# Nanobody edits against hydrogenase maturation factor HypA

Target, HypA from Chloroflexota: MALARNIIDIAVAAAEKEKADRIIGVNVVVGELRGIIPAQLIFCFGLMSENTLAAGAHLNLETRPLLGRCRTCQEDFAVKDYMYVCPRCEGQDIEIVSGTELRVRDIEVE

Starting nanobody, numbered sequentially rather than by an antibody scheme: QVQLVESGGGLVQVGGSLRLSCVVSGSVRTLGFMGWYRQAPGKRREMVADIDFLGNAYYAGSVKGRFTISRDNAKKTSYLQMNNVKPEDTGVYYCRLDAGEIYWGQGTQVTVSS

Predicted starting complex, target first:
Amino acid sequence: MALARNIIDIAVAAAEKEKADRIIGVNVVVGELRGIIPAQLIFCFGLMSENTLAAGAHLNLETRPLLGRCRTCQEDFAVKDYMYVCPRCEGQDIEIVSGTELRVRDIEVE
Amino acid sequence: QVQLVESGGGLVQVGGSLRLSCVVSGSVRTLGFMGWYRQAPGKRREMVADIDFLGNAYYAGSVKGRFTISRDNAKKTSYLQMNNVKPEDTGVYYCRLDAGEIYWGQGTQVTVSS
């Protein structure tokens, strides 16, 4: 519920700044590490957007994979499960470079 | 078609400042995330700074406090102000637009000399 409200507030504020009449779509980037269940977020968004500029808008979720970077090898790799280990050198000095996002990319208005 | 054109690269002394610009031209439905990435020789392209359509900026740890990203949506332009540059800041800087599809500029060289 709180996450859907935050998305709606961001989208409405942006639409008001552009003096839009209605929001028809909201495009959100969600990192894999966030553990968000898309169907639940979309459902909550639909309920909470009623009586706002975002009523009836589509919530589009783009997932970003969990990627690590081995600081020794300087190579990115997909982190699977909880294995923060470089597949090339087996090093454990891993930086997370993707997968933690929760951001509104843009909105579609009319 | 969408084009991203960087400018402002060049040679800068350690501790100096440089400002990069990226202009988006062509038809794009919305401006989404605008960002700057860099690639040093022998390394992968890495994020330097990113700014959302509301103006909230995000930075790589290595540049936080030294670099500032900003955008002018009316001019379809993003800026990267690079202050207190270090030798490790040397590389090719690419602007990036994430408008659902990802667009890249051709890159501009920044060289930090001692």

All structures and outcomes here are computed predictions, untested by experiment.

## Gly32 to Asn

When introduced into this binder, Gly32 to Asn is predicted to impair binding severely. In the parent, meaning the best design so far, this CDR1 glycine only grazes target Arg105 and Asp106. The mutant has no reliable pose, suggesting that a side chain does not fit here.

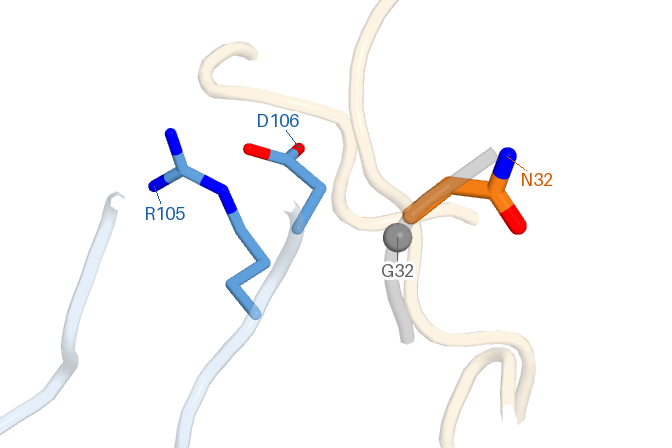
Gly32 to Asn, overlaid on the parent's pose, with the old side chain gray, the new one orange and target Arg105 and Asp106 blue. Dashes in these pictures mark polar contacts in a single prediction; only those that persist from model to model count as bonds in the text.

## Asp98 to Glu

Asp98 to Glu is a probable large impairment. In the parent, this CDR3 aspartate forms salt bridges with target Arg64 and Arg105, close to the like-charged target Glu62. Glutamate keeps the charge but reaches one carbon farther, and the mutant cannot be placed with confidence. Charge alone appears insufficient in this background.

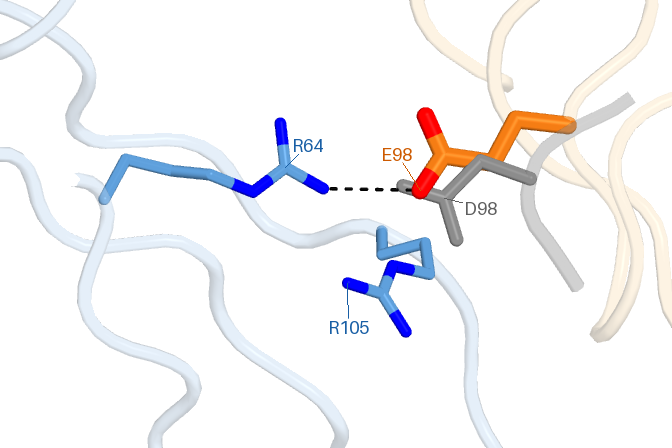
Asp98 to Glu, shown with target Arg64 and Arg105.

## Ala99 to Leu

Under the Ala99 to Leu edit, interaction with the target is expected to be disfavoured. The CDR3 alanine brushes target Arg105 and Asp106, while leucine brushes only Arg105. The larger side chain gains no packing here, though such faint contacts do little to explain the decline.

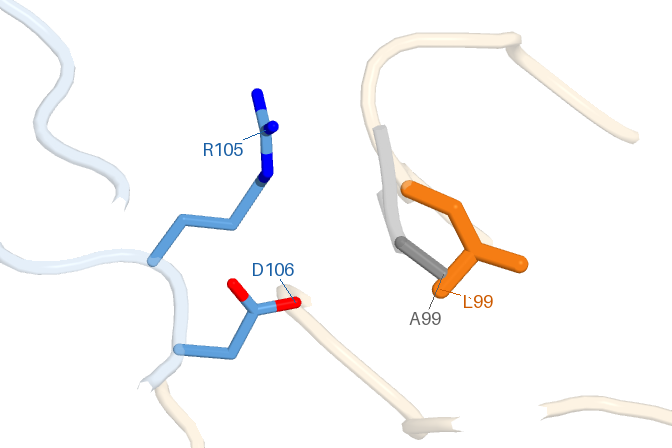
Ala99 to Leu, shown with target Arg105 and Asp106.

## Tyr58 to Arg

Introducing Tyr58 to Arg raises the binder's predicted affinity. The CDR2 tyrosine packs against target Arg103. Arginine keeps that packing and adds a salt bridge to Glu101 in a target loop, which apparently outweighs the nearby positive charges of target Arg64 and Arg103. This mutant becomes the parent.

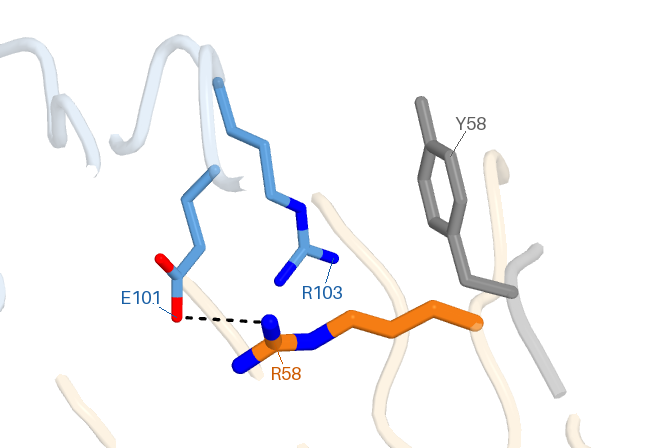
Tyr58 to Arg, shown with target Glu101 and Arg103.

## Arg58 to Asp

The Arg58 to Asp form is modelled to grip the target far less tightly. Aspartate loses the salt bridge to target Glu101 and hardly reaches target Arg103, and new packing of binder Leu54 on target Ala14 does not compensate. Despite the neighbouring target arginines, the position seems to suit a long, positive side chain better than a short acid.

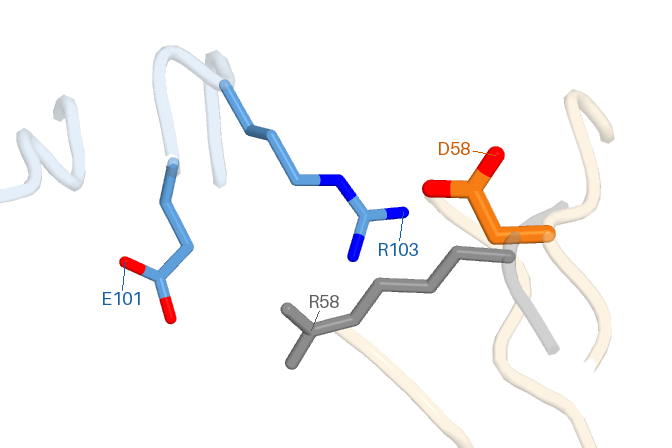
Arg58 to Asp, shown with target Glu101 and Arg103.

## Asp98 to Ala

Asp98 to Ala is predicted to weaken binding sharply. The parent's aspartate pairs with target Arg64, and without the carboxylate no dependable pose emerges. That salt bridge is probably worth much more than any relief from repulsion by target Glu62.

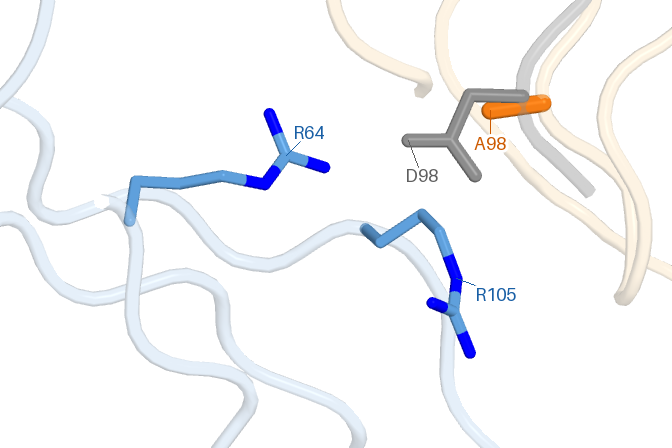
Asp98 to Ala, overlaid on the parent's pose, with target Arg64 and Arg105.

## Asp98 to Glu in the Arg58 background

Asp98 to Glu is a probable impairment in this parent. Like aspartate, glutamate pairs with target Arg64 and lies near target Glu62, and it adds packing against target Arg105. The complex now keeps a defined pose, but the contacts do not explain why it fares worse.

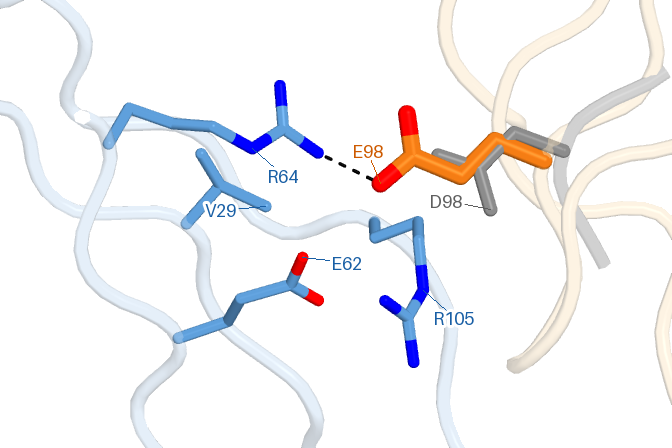
Asp98 to Glu, shown with target Val29, Glu62, Arg64 and Arg105.

## Ile51 to Thr

With Ile51 changed to Thr, interaction with the target is expected to be favoured. Both residues make only glancing contact with target Arg103, so direct contacts do not account for the gain. The smaller, polar side chain may act indirectly on the shape of CDR2. This mutant, carrying Thr51 and Arg58, becomes the parent.

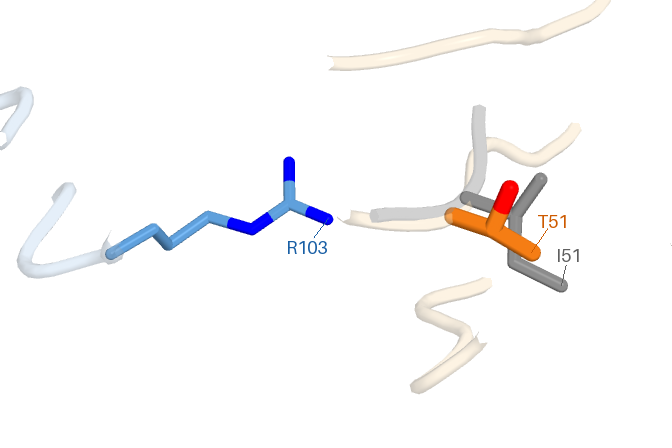
Ile51 to Thr, shown with target Arg103.

## Ala99 to Leu in the Thr51 background

Introducing Ala99 to Leu leaves predicted affinity about the same. Where alanine grazes target Arg105, leucine makes a hydrogen bond to it through the binder's backbone. Since the same edit is unfavourable in the starting design, its effect seems to depend on its surroundings. The parent is retained.

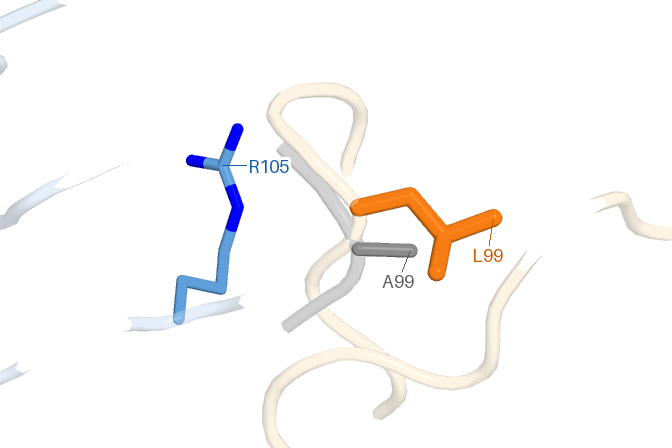
Ala99 to Leu, shown with target Arg105.

## Phe53 to His

The Phe53 to His form is modelled to hold the target less tightly. This CDR2 phenylalanine packs between Ala14 on a target helix and the target strand from Val104 to Ile107. Histidine gains a hydrogen bond to the backbone of target Arg105 but loses the packing on Val104 and Ile107. A polar ring is probably a poorer match for these nonpolar side chains.

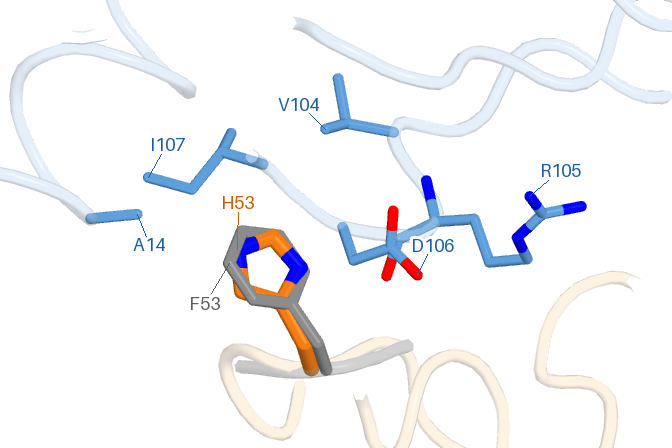
Phe53 to His, shown with target Ala14, Val104, Arg105, Asp106 and Ile107.

## Asp98 to Glu in the Thr51 background

In this parent, Asp98 to Glu has little effect on predicted binding. Both acids pair with target Arg64 and Arg105 and pack on the latter, though glutamate also comes near target Glu62. Elsewhere, binder Arg44 gains a salt bridge to target Asp76, binder Phe53 gains a backbone hydrogen bond with target Arg105, and binder Phe33 loses its packing on target Val104. These shifts appear to balance, and the parent stays.

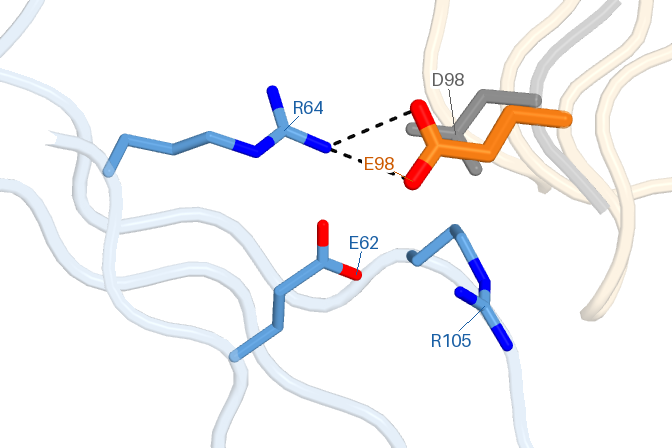
Asp98 to Glu, shown with target Glu62, Arg64 and Arg105.

## Phe53 to Val

Phe53 to Val is probably a wash. Valine still packs on target Ala14, Val104 and Asp106 but gives up Arg105 and Ile107, while binder Leu54 gains packing on target Ile10 and Ala13. Together with the histidine result, this suggests that nonpolar character matters more here than a ring. The parent keeps Phe53.

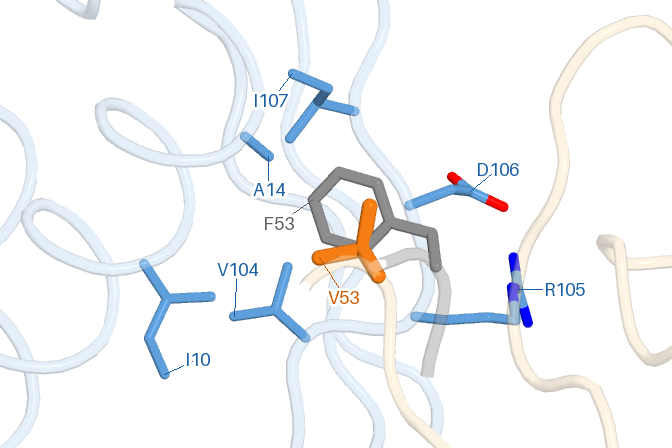
Phe53 to Val, shown with target Ile10, Ala14, Val104, Arg105, Asp106 and Ile107.

## Asp50 to Ser

Under Asp50 to Ser, interaction with the target is predicted to be strongly disfavoured. The CDR2 aspartate forms a salt bridge with target Arg103, which a short, neutral serine cannot reproduce. The mutant lacks a convincing pose, implying that this charge pair anchors the binder.

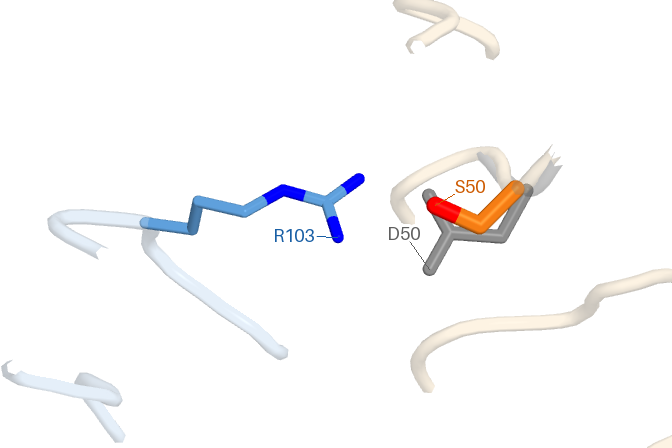
Asp50 to Ser, overlaid on the parent's pose, with target Arg103.

## Leu31 to Gln, Asp98 to Glu and Ala99 to Leu

Introducing Leu31 to Gln, Asp98 to Glu and Ala99 to Leu together raises predicted affinity. In CDR1, Leu31 has no stable target contact, whereas glutamine packs on target Asp106 and hydrogen-bonds to the backbone of target Ile107. Binder Glu98 keeps the salt bridge to target Arg64 and the packing on Arg105, but loses the Arg105 salt bridge and lies near target Glu62. Binder Leu99 packs on target Asp106 and bonds through its backbone to target Arg105.

Binder Gly32 also gains a backbone-to-backbone hydrogen bond with target Arg105, and binder Glu46 and Arg58 gain salt bridges to target Arg69 and Glu101, respectively. Binder Thr30 loses its contacts with target Asp106, and binder Arg44 its hydrogen bond to the backbone of target Gln74.

Glu98 and Leu99 are each neutral alone in this background, but Gln31 is never tested alone, so the gain belongs to the combination. All three edits pass into the new parent.

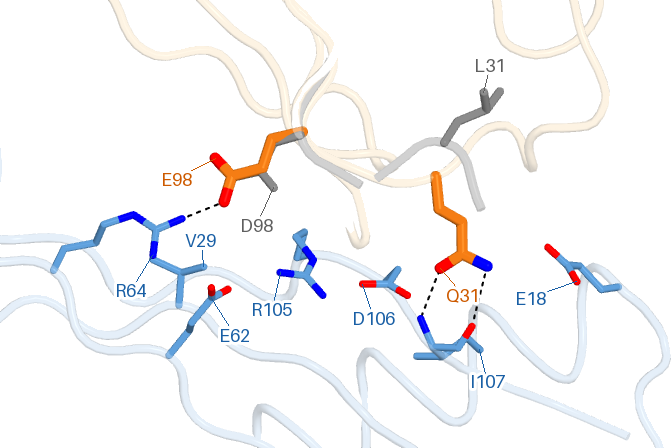
Asp98 to Glu and Leu31 to Gln, shown with target Glu18, Val29, Glu62, Arg64, Arg105, Asp106 and Ile107.

## Gly32 to Val

The Gly32 to Val form is expected to grip the target much less tightly. The parent's glycine hydrogen-bonds to target Arg105, backbone to backbone, and valine leaves no trustworthy pose. A branched side chain probably obstructs this close approach.

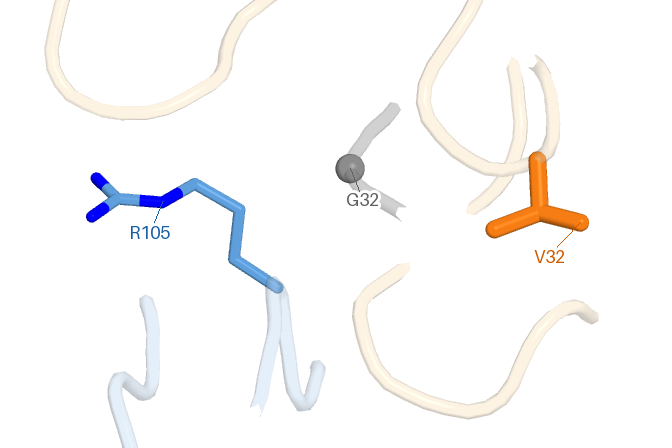
Gly32 to Val, overlaid on the parent's pose, with target Arg105.

## Asp50 to Gly, Asp52 to Ser and Glu98 to Asp

When introduced together, Asp50 to Gly, Asp52 to Ser and Glu98 to Asp greatly impair predicted binding. In the parent, Asp50 pairs with target Arg103, Asp52 skims target Arg103 and Val104, and Glu98 pairs with target Arg64. The mutant has no well-defined pose. Losing the acid at 50 is a plausible cause, given the Ser50 result, but these edits are not separated.

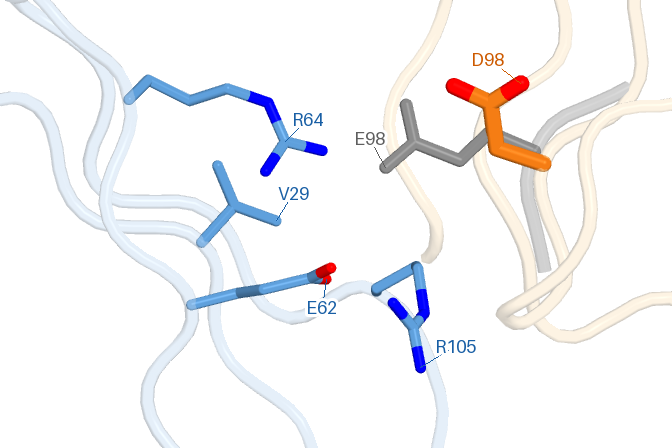
Glu98 to Asp, overlaid on the parent's pose, with target Val29, Glu62, Arg64 and Arg105.

## Phe53 to Tyr, Arg58 to Ser and Gly100 to Asp

Combining Phe53 to Tyr, Arg58 to Ser and Gly100 to Asp is a probable large impairment. Tyrosine leaves the target strand, packing on target Ala14, Lys17 and Glu18 and hydrogen-bonding to Glu18. Serine loses the contacts with target Glu101 and Arg103, while CDR3 position 100 still only grazes target Arg105. Binder Leu54 gains packing on target Ile10 and Ala13, and binder Glu46 loses its salt bridge to target Arg69. The added helix contacts seem not to offset the losses, though no single edit can be blamed.

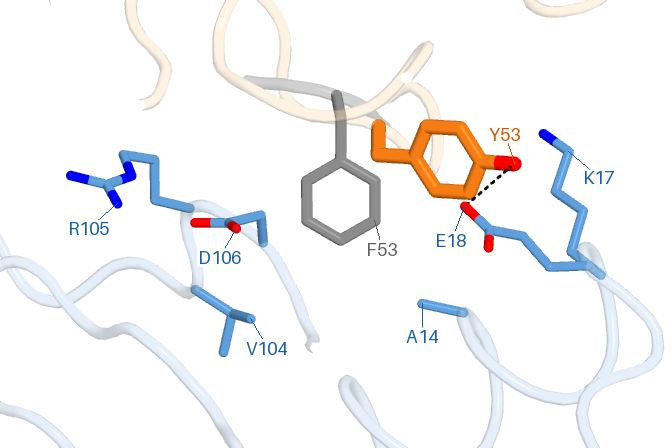
Phe53 to Tyr, shown with target Ala14, Lys17, Glu18, Val104, Arg105 and Asp106.

## Gly32 to Tyr

With Gly32 changed to Tyr, interaction is expected to be heavily disfavoured. The glycine's backbone bond to target Arg105 gives way to an uncertain pose. Polar, branched and aromatic replacements all behave alike, suggesting that the site needs glycine's small size or backbone flexibility.

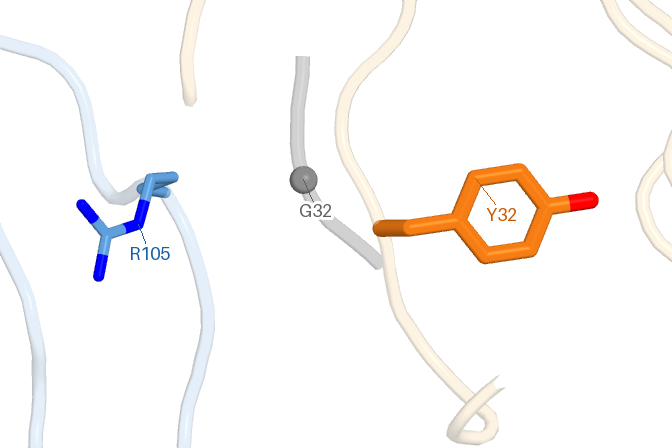
Gly32 to Tyr, overlaid on the parent's pose, with target Arg105.

## Gln31 to Phe, Phe53 to Thr and Gly100 to Trp

Introducing Gln31 to Phe, Phe53 to Thr and Gly100 to Trp lowers predicted affinity substantially. Phe31 loses glutamine's contacts with target Asp106 and Ile107. Thr53 keeps target Arg105 and Asp106 but loses Ala14 and Val104, and Trp100, like glycine, scarcely meets target Arg105. Binder Leu54 gains packing on target Ile10, Ala13 and Ala14, but binder Gly32 loses its backbone bond and binder Arg58 its salt bridge. A looser hold on the strand may explain the decline, which cannot be assigned to one edit.

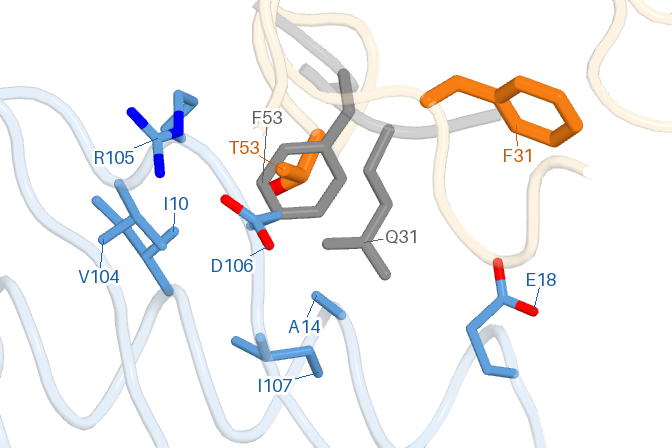
Phe53 to Thr and Gln31 to Phe, shown with target Ile10, Ala14, Glu18, Val104, Arg105, Asp106 and Ile107.

## The resulting design

The best design carries Leu31 to Gln, Ile51 to Thr, Tyr58 to Arg, Asp98 to Glu and Ala99 to Leu. It is predicted to bind far better than the starting nanobody, with a confidently modelled interface.

Final sequence: QVQLVESGGGLVQVGGSLRLSCVVSGSVRTQGFMGWYRQAPGKRREMVADTDFLGNARYAGSVKGRFTISRDNAKKTSYLQMNNVKPEDTGVYYCRLELGEIYWGQGTQVTVSS

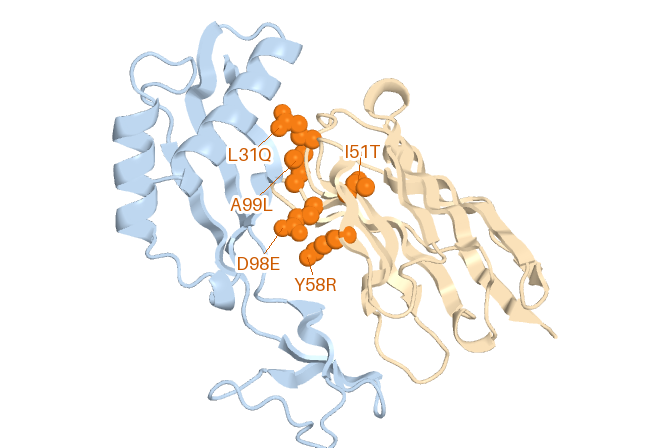
The final complex, with the target pale blue, the binder pale orange and side chains that differ from the start as orange spheres.

## What the predictions favour against HypA

The modelled interface centres on the target strand from Arg103 to Ile107. The predictions favour acids at binder positions 50 and 98, facing target Arg103 and Arg64, with the choice of Asp or Glu at 98 depending on the background. They favour arginine at 58, reaching target Glu101, and glycine at 32, against the backbone of target Arg105. Position 53 suits a nonpolar residue, Phe or Val, touching target Ala14 and Val104.

Binder Gln31 and Leu99 add hydrogen bonds along the strand, but are favoured only as a set with Glu98. Thr51 helps without an evident contact. Binder Phe33 packs on target Val29 and the strand, Glu46 pairs with target Arg69, and the Gly61 backbone bonds to target Glu95, although none of these positions is tested by an edit.

The predictions argue against adding a side chain at 32, removing the acid at 50 or 98, placing an acid at 58 or histidine at 53, and giving up several strand contacts in exchange for packing on the helix.